Q: What is the target?

A: It is a cyanophage baseplate Pam3 plug gp18 domain-containing protein from Gammaproteobacteria, possibly just one domain of it.

Q: Here is the target sequence: MKTIPLTRGLADFSFTSTLNNMLLRFNVRWLTRYSYFVVDIRDANNEPIAPGRGLHAGVDLLSGLNTSIGKIVLEGETPTLTNLGVTNNLIWYPND

And here is the starting minibinder, 64 residues long: WPFPVRKSDLPPGVVVLLMRVDGVETPYLFKKVSPETYRLAERVMAIFREKFPDGEYEIIDVPN

Where do they meet?

A: The site includes target residues Met1 to Arg8, nearby Leu10, a strand from Phe13 to Leu19, and a patch spanning Gly85 to Asn89. The binder's second strand pairs with that target strand, while its first helix lies against the loops. Every structure and binding verdict here comes from computation, not experiment.

Q: With the starting design as the reference, what does Lys51→Leu do in the binder's helix?

A: Predicted binding is far weaker. Lys51 hydrogen-bonds to the target's Gly85 backbone and to Asn89, whereas the variant has no reliable placement. Leucine's side chain cannot donate those bonds, which probably explains the loss.

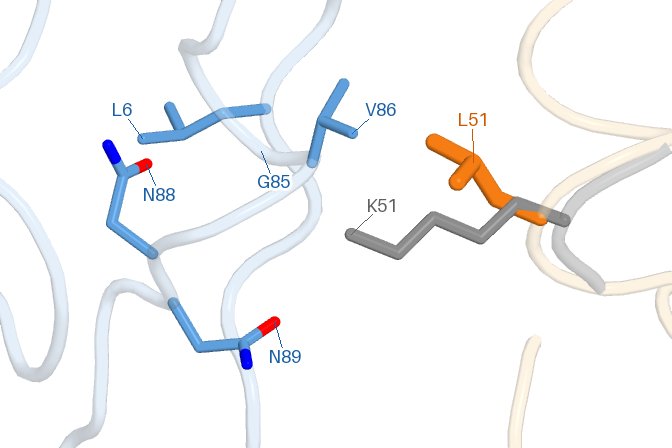
Lys51→Leu laid onto the reference pose, with the old side chain gray, the new one orange, and target Leu6, Gly85, Val86, Asn88 and Asn89 blue. These views use one predicted model apiece and draw its polar contacts as dashes; some don't hold up in repeat predictions, and the text doesn't count them.

Q: What about Leu40→Tyr, in the same helix?

A: The modelled interface deteriorates sharply. Leu40 rests against target Leu10, a natural hydrophobic pairing, but with tyrosine no convincing complex forms. The larger ring may not fit there.

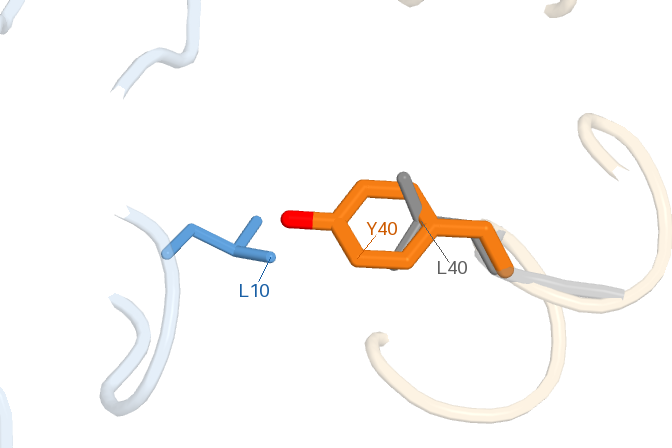
Leu40→Tyr laid onto the reference pose, beside target Leu10.

Q: And Lys51→Tyr?

A: Predicted affinity falls steeply. The binder's position becomes uncertain, leaving no dependable counterpart to the bonds with target Gly85 and Asn89. Since leucine also fares badly, the site seems to prefer lysine's flexible reach and charged tip.

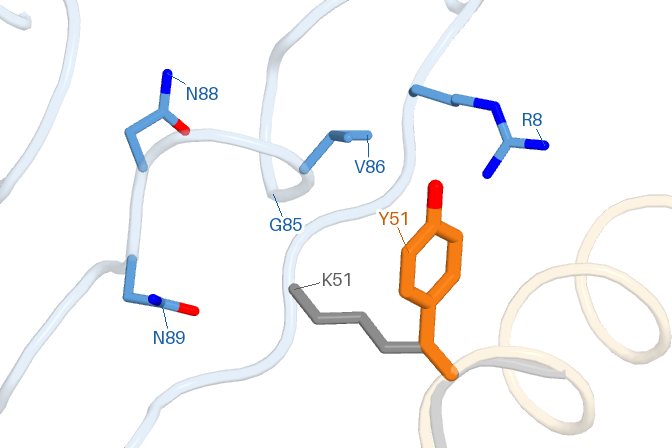
Lys51→Tyr overlaid on the reference pose, near target Arg8, Gly85 and Asn89.

Q: How does Phe52→Val fare, in the loop after the helix?

A: It underperforms badly in silico. Phe52 leans on target Pro5, and the valine variant finds no clear binding mode. Aromatic rings sit well against proline, and valine may be too short to replace one.

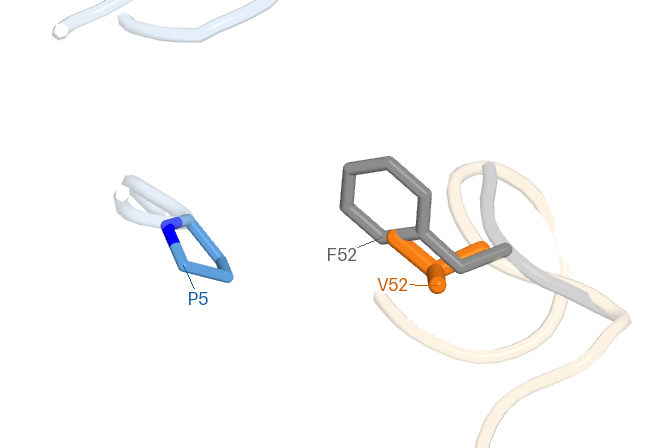
Phe52→Val overlaid on the reference pose, beside target Pro5.

Q: What happens with Glu25→Tyr, on the binder's second strand?

A: It is predicted to destabilize the complex greatly. Glu25 only grazes target Thr16, Ser17 and Thr18, yet the variant cannot be placed with confidence. Such faint contacts do not explain the loss.

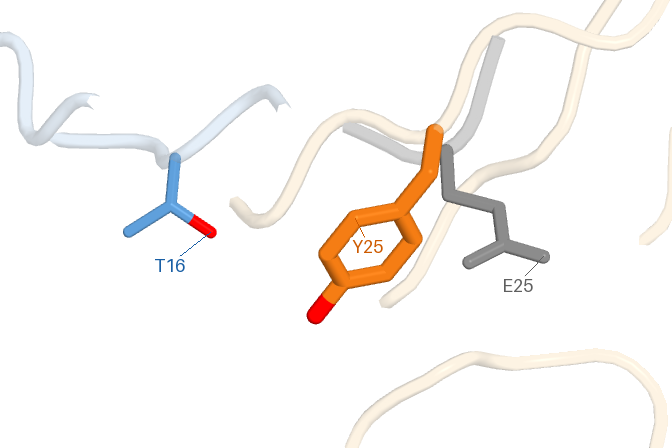
Glu25→Tyr laid onto the reference pose, near target Thr16.

Q: And Tyr28→Ala, further along that strand?

A: Predicted binding is much weaker. Tyr28 hydrogen-bonds to the target backbone at Pro5 and Thr7 while nestling against Thr7, Phe13 and Phe15. Alanine has neither hydroxyl nor ring, which likely explains why no settled pose remains.

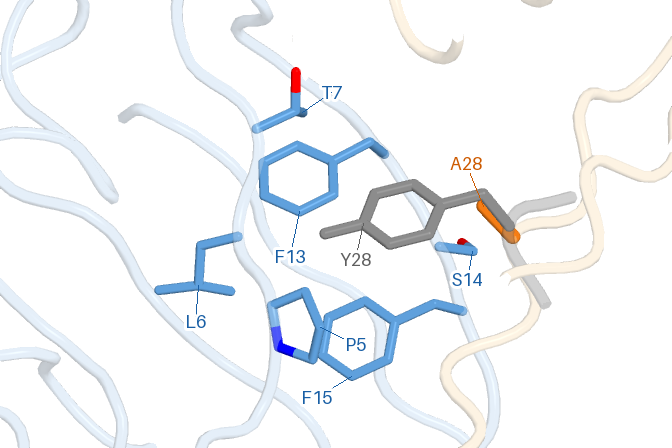
Tyr28→Ala overlaid on the reference pose, among target Pro5, Thr7, Phe13 and Phe15.

Q: What does Thr26→Val do?

A: Predicted affinity falls sharply. Thr26 lies against target Pro5 and Phe15, while the variant's placement is unreliable. Valine has nearly the same shape, so the missing hydroxyl may matter, although the starting contacts show no bond from it to the target.

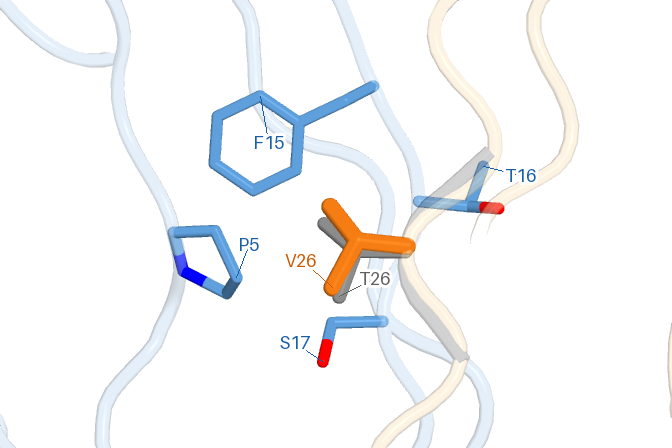
Thr26→Val with target Pro5, Phe15, Thr16 and Ser17.

Q: Back on the helix, what about Phe48→Tyr?

A: The modelled interface deteriorates severely. Phe48 fits against target Pro5, Leu6 and Thr7, and tyrosine leaves no trustworthy pose. Its added hydroxyl may crowd that loop or be buried without a partner.

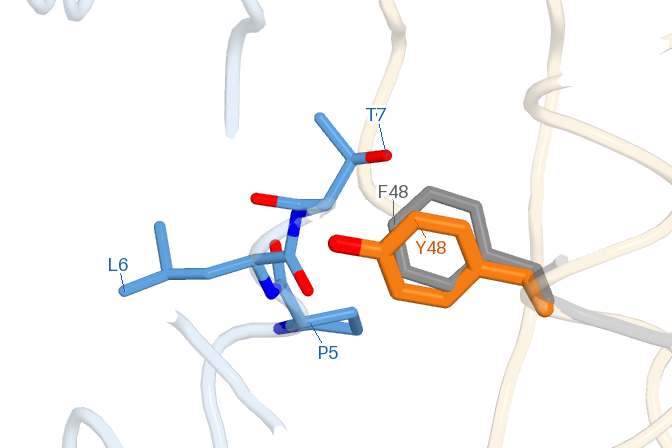
Phe48→Tyr laid onto the reference pose, beside target Pro5, Leu6 and Thr7.

Q: How does Tyr28→Glu compare with the reference?

A: It underperforms by a wide margin in silico, so the starting design remains the reference. No dependable arrangement replaces tyrosine's contacts. Like alanine, glutamate offers no ring to target Phe13 and Phe15, and burying its charge is probably costly too.

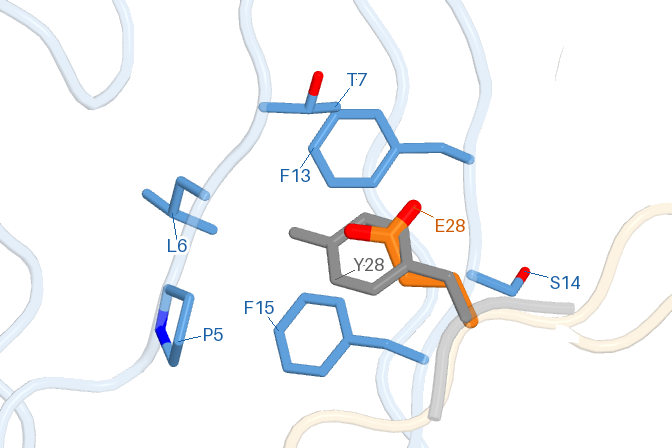
Tyr28→Glu overlaid on the reference pose, among target Pro5, Thr7, Phe13 and Phe15.

Q: What about Ile47→Asn, in the helix?

A: Predicted binding is stronger, and this variant becomes the reference. Isoleucine simply touches target Arg8; asparagine keeps that contact and adds a hydrogen bond. A polar amide plausibly suits arginine better. Elsewhere, binder Pro27 loses its packing against target Thr16.

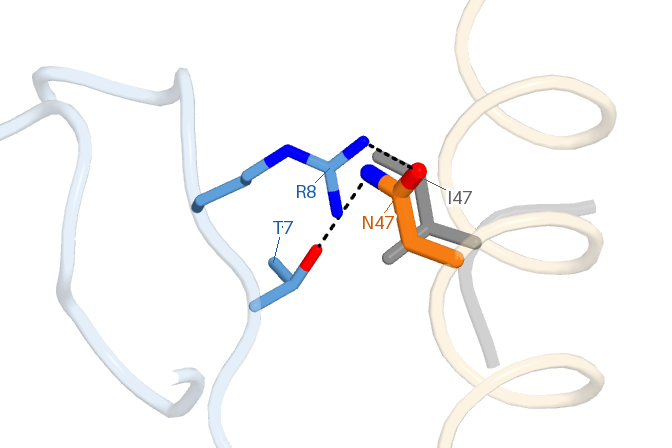
Ile47→Asn with target Thr7 and Arg8.

Q: And Pro27→Ala, in the second strand?

A: The modelled interface improves, so Ala27 joins Asn47 in the reference. The backbone bond to target Thr16 persists. Binder Glu25 gains a backbone bond to target Thr18, binder Thr26 hydrogen-bonds to Ser17, and binder Val24 reaches Leu19. In exchange, binder Val21 and Phe52 leave target Pro5, and Lys51 loses packing against target Gly85. Removing proline's constraint may let the strands pair further.

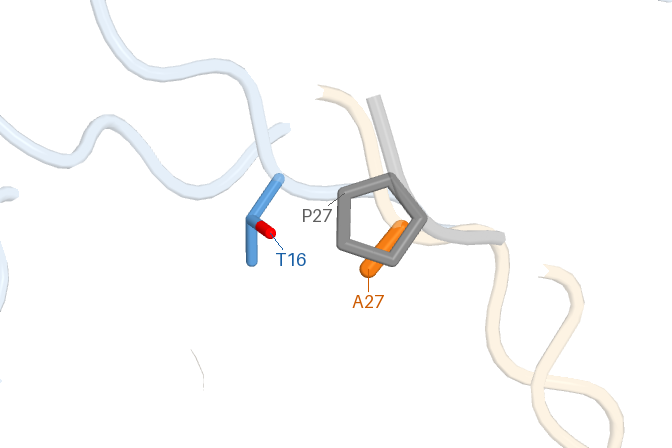
Pro27→Ala beside target Thr16.

Q: What does Leu29→Tyr do on that strand?

A: Predicted affinity is about level, and Leu29 stays. Both residues make a backbone hydrogen bond with target Ser14, which presumably depends little on the side chain.

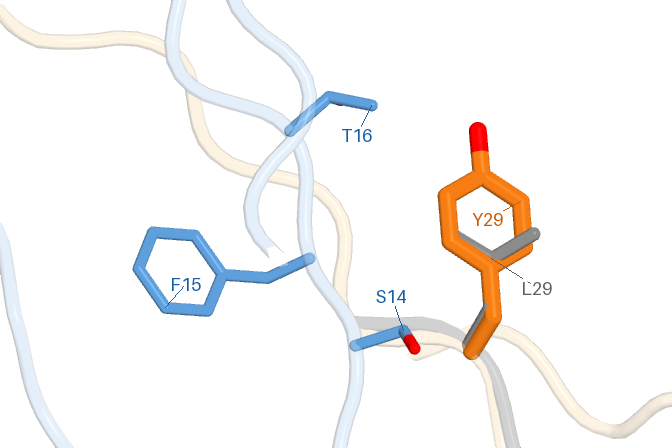
Leu29→Tyr with target Ser14, Phe15 and Thr16.

Q: How about Trp1→Gly, at the binder's N-terminus?

A: It outperforms the reference in silico and is carried forward. Neither residue holds a lasting contact with the target, so the contacts do not explain the gain.

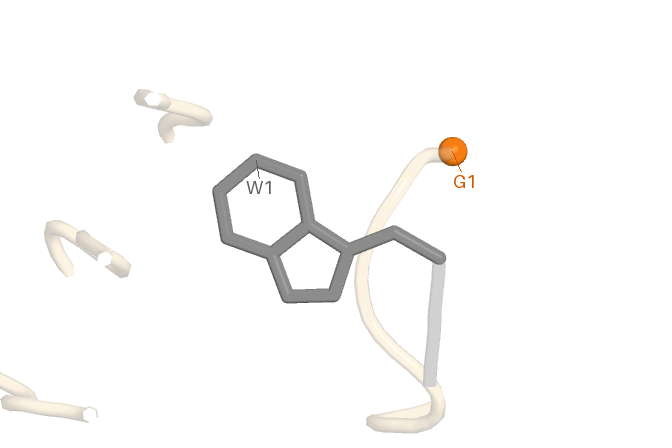
Trp1→Gly with the old binder laid onto the new pose and no target residue close enough to draw.

Q: And Gly23→Gln, in the loop before the second strand?

A: Predicted binding is essentially unchanged, so the reference keeps glycine. Gly23 merely brushes target Lys2, whereas glutamine lies against it and forms a hydrogen bond. The cost of ordering flexible side chains may offset that bond.

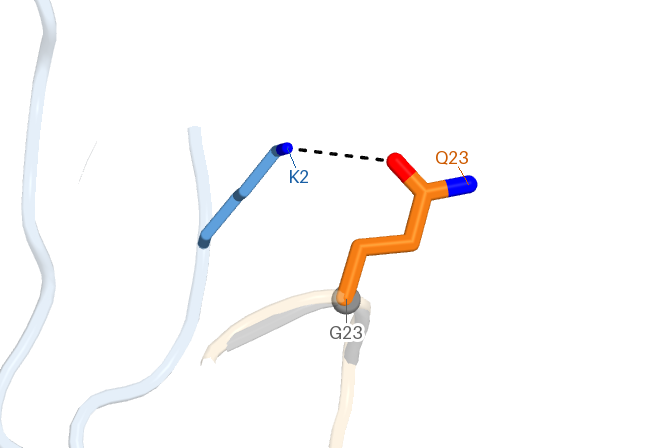
Gly23→Gln beside target Lys2.

Q: What happens with Asn47→Gln?

A: The variant performs about equally in silico, and Asn47 stays. Glutamine still touches target Arg8, but its hydrogen bond goes to Thr7 instead. Either amide appears to find a partner on this loop.

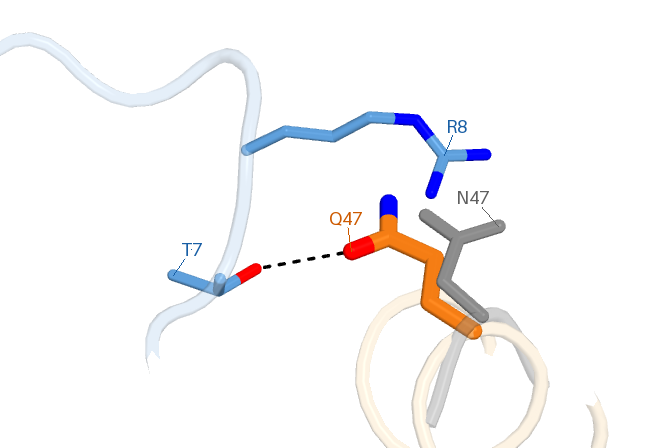
Asn47→Gln with target Thr7 and Arg8.

Q: What about the loop substitution Asp22→Gln?

A: Predicted affinity hardly moves, and Asp22 is retained. In the current reference, aspartate touches target Lys2 and Thr3 and hydrogen-bonds to Thr3's backbone and side chain. Glutamine only skims Thr3, and binder Phe52 loses its own contact with that residue. These contacts therefore seem dispensable.

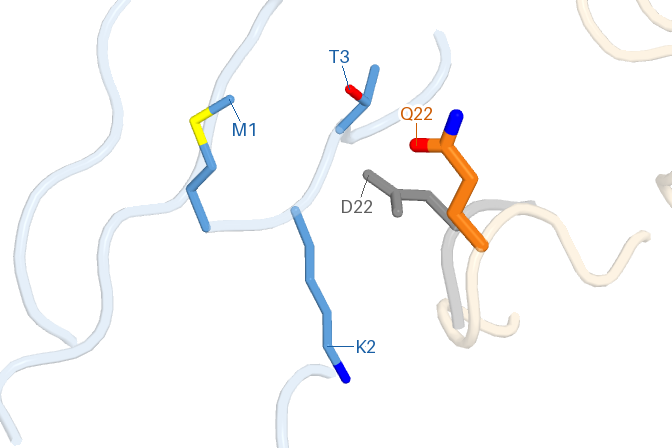
Asp22→Gln with target Met1, Lys2 and Thr3.

Q: How does Leu40→Ala fare?

A: Predicted binding holds roughly steady, and the reference stands. Alanine gives up the contact with target Leu10 at no evident cost. Excess bulk may thus be the problem with tyrosine here, though that comparison involves an earlier reference.

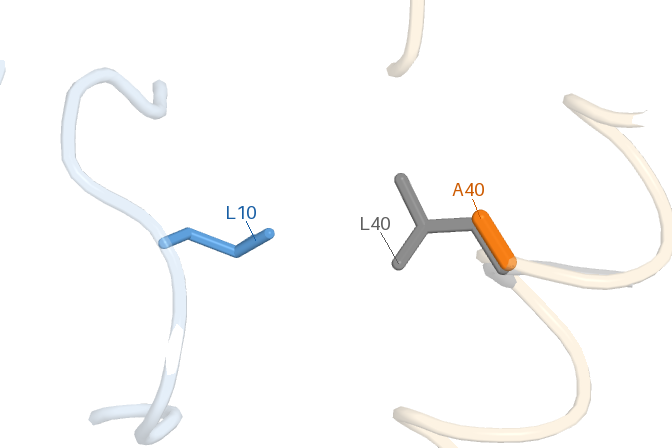
Leu40→Ala beside target Leu10.

Q: And Ala27→Ile?

A: The modelled interface is about as good, so Ala27 remains. The backbone bond to target Thr16 survives, although binder Asp22 loses contact with target Lys2. This suggests that alanine's advantage comes from replacing proline rather than from being small.

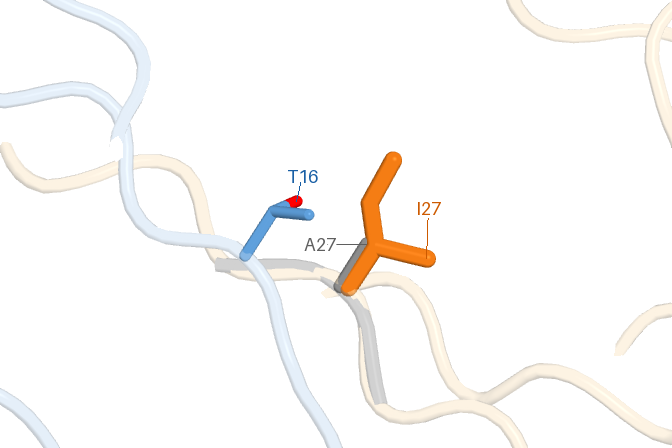
Ala27→Ile beside target Thr16.

Q: Which design ranks best overall?

A: The one carrying Trp1→Gly/Pro27→Ala/Ile47→Asn. Its predicted binding is far stronger than the starting design's, and its interface is modelled with confidence.

Its sequence is: GPFPVRKSDLPPGVVVLLMRVDGVETAYLFKKVSPETYRLAERVMANFREKFPDGEYEIIDVPN

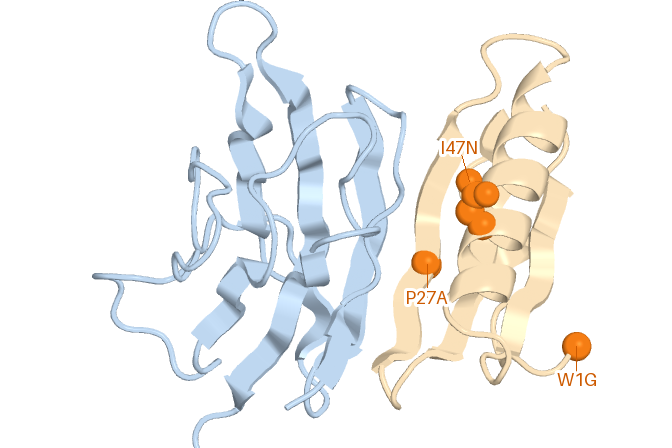
The whole final complex, with the target pale blue, the binder pale orange, and Trp1→Gly/Pro27→Ala/Ile47→Asn as orange spheres.

Q: What does this target want from a binder?

A: The predictions favor a strand whose backbone, at binder positions 25, 27 and 29, pairs with target Thr18, Thr16 and Ser14. Alanine or isoleucine suits position 27, and leucine or tyrosine suits 29. Between those backbone bonds, Thr26 offers a small side chain that hydrogen-bonds to target Ser17, while Tyr28 supplies a ring for target Phe13 and Phe15 and a hydroxyl for the nearby loop backbone.

On the helix, they favor Phe48 against target Pro5 to Thr7, an amide at 47 beside target Arg8, and Lys51 reaching target Gly85 and Asn89. Phenylalanine is preferred over valine at 52. The tested changes at binder positions 22 and 23 matter little, and glycine beats tryptophan at 1 for no evident reason.

The predictions argue against proline at 27, alanine or glutamate at 28, tyrosine at 25 or 40, and leucine or tyrosine at 51. Even removing a hydroxyl at 26 or adding one at 48 sharply weakens predicted binding in the starting design.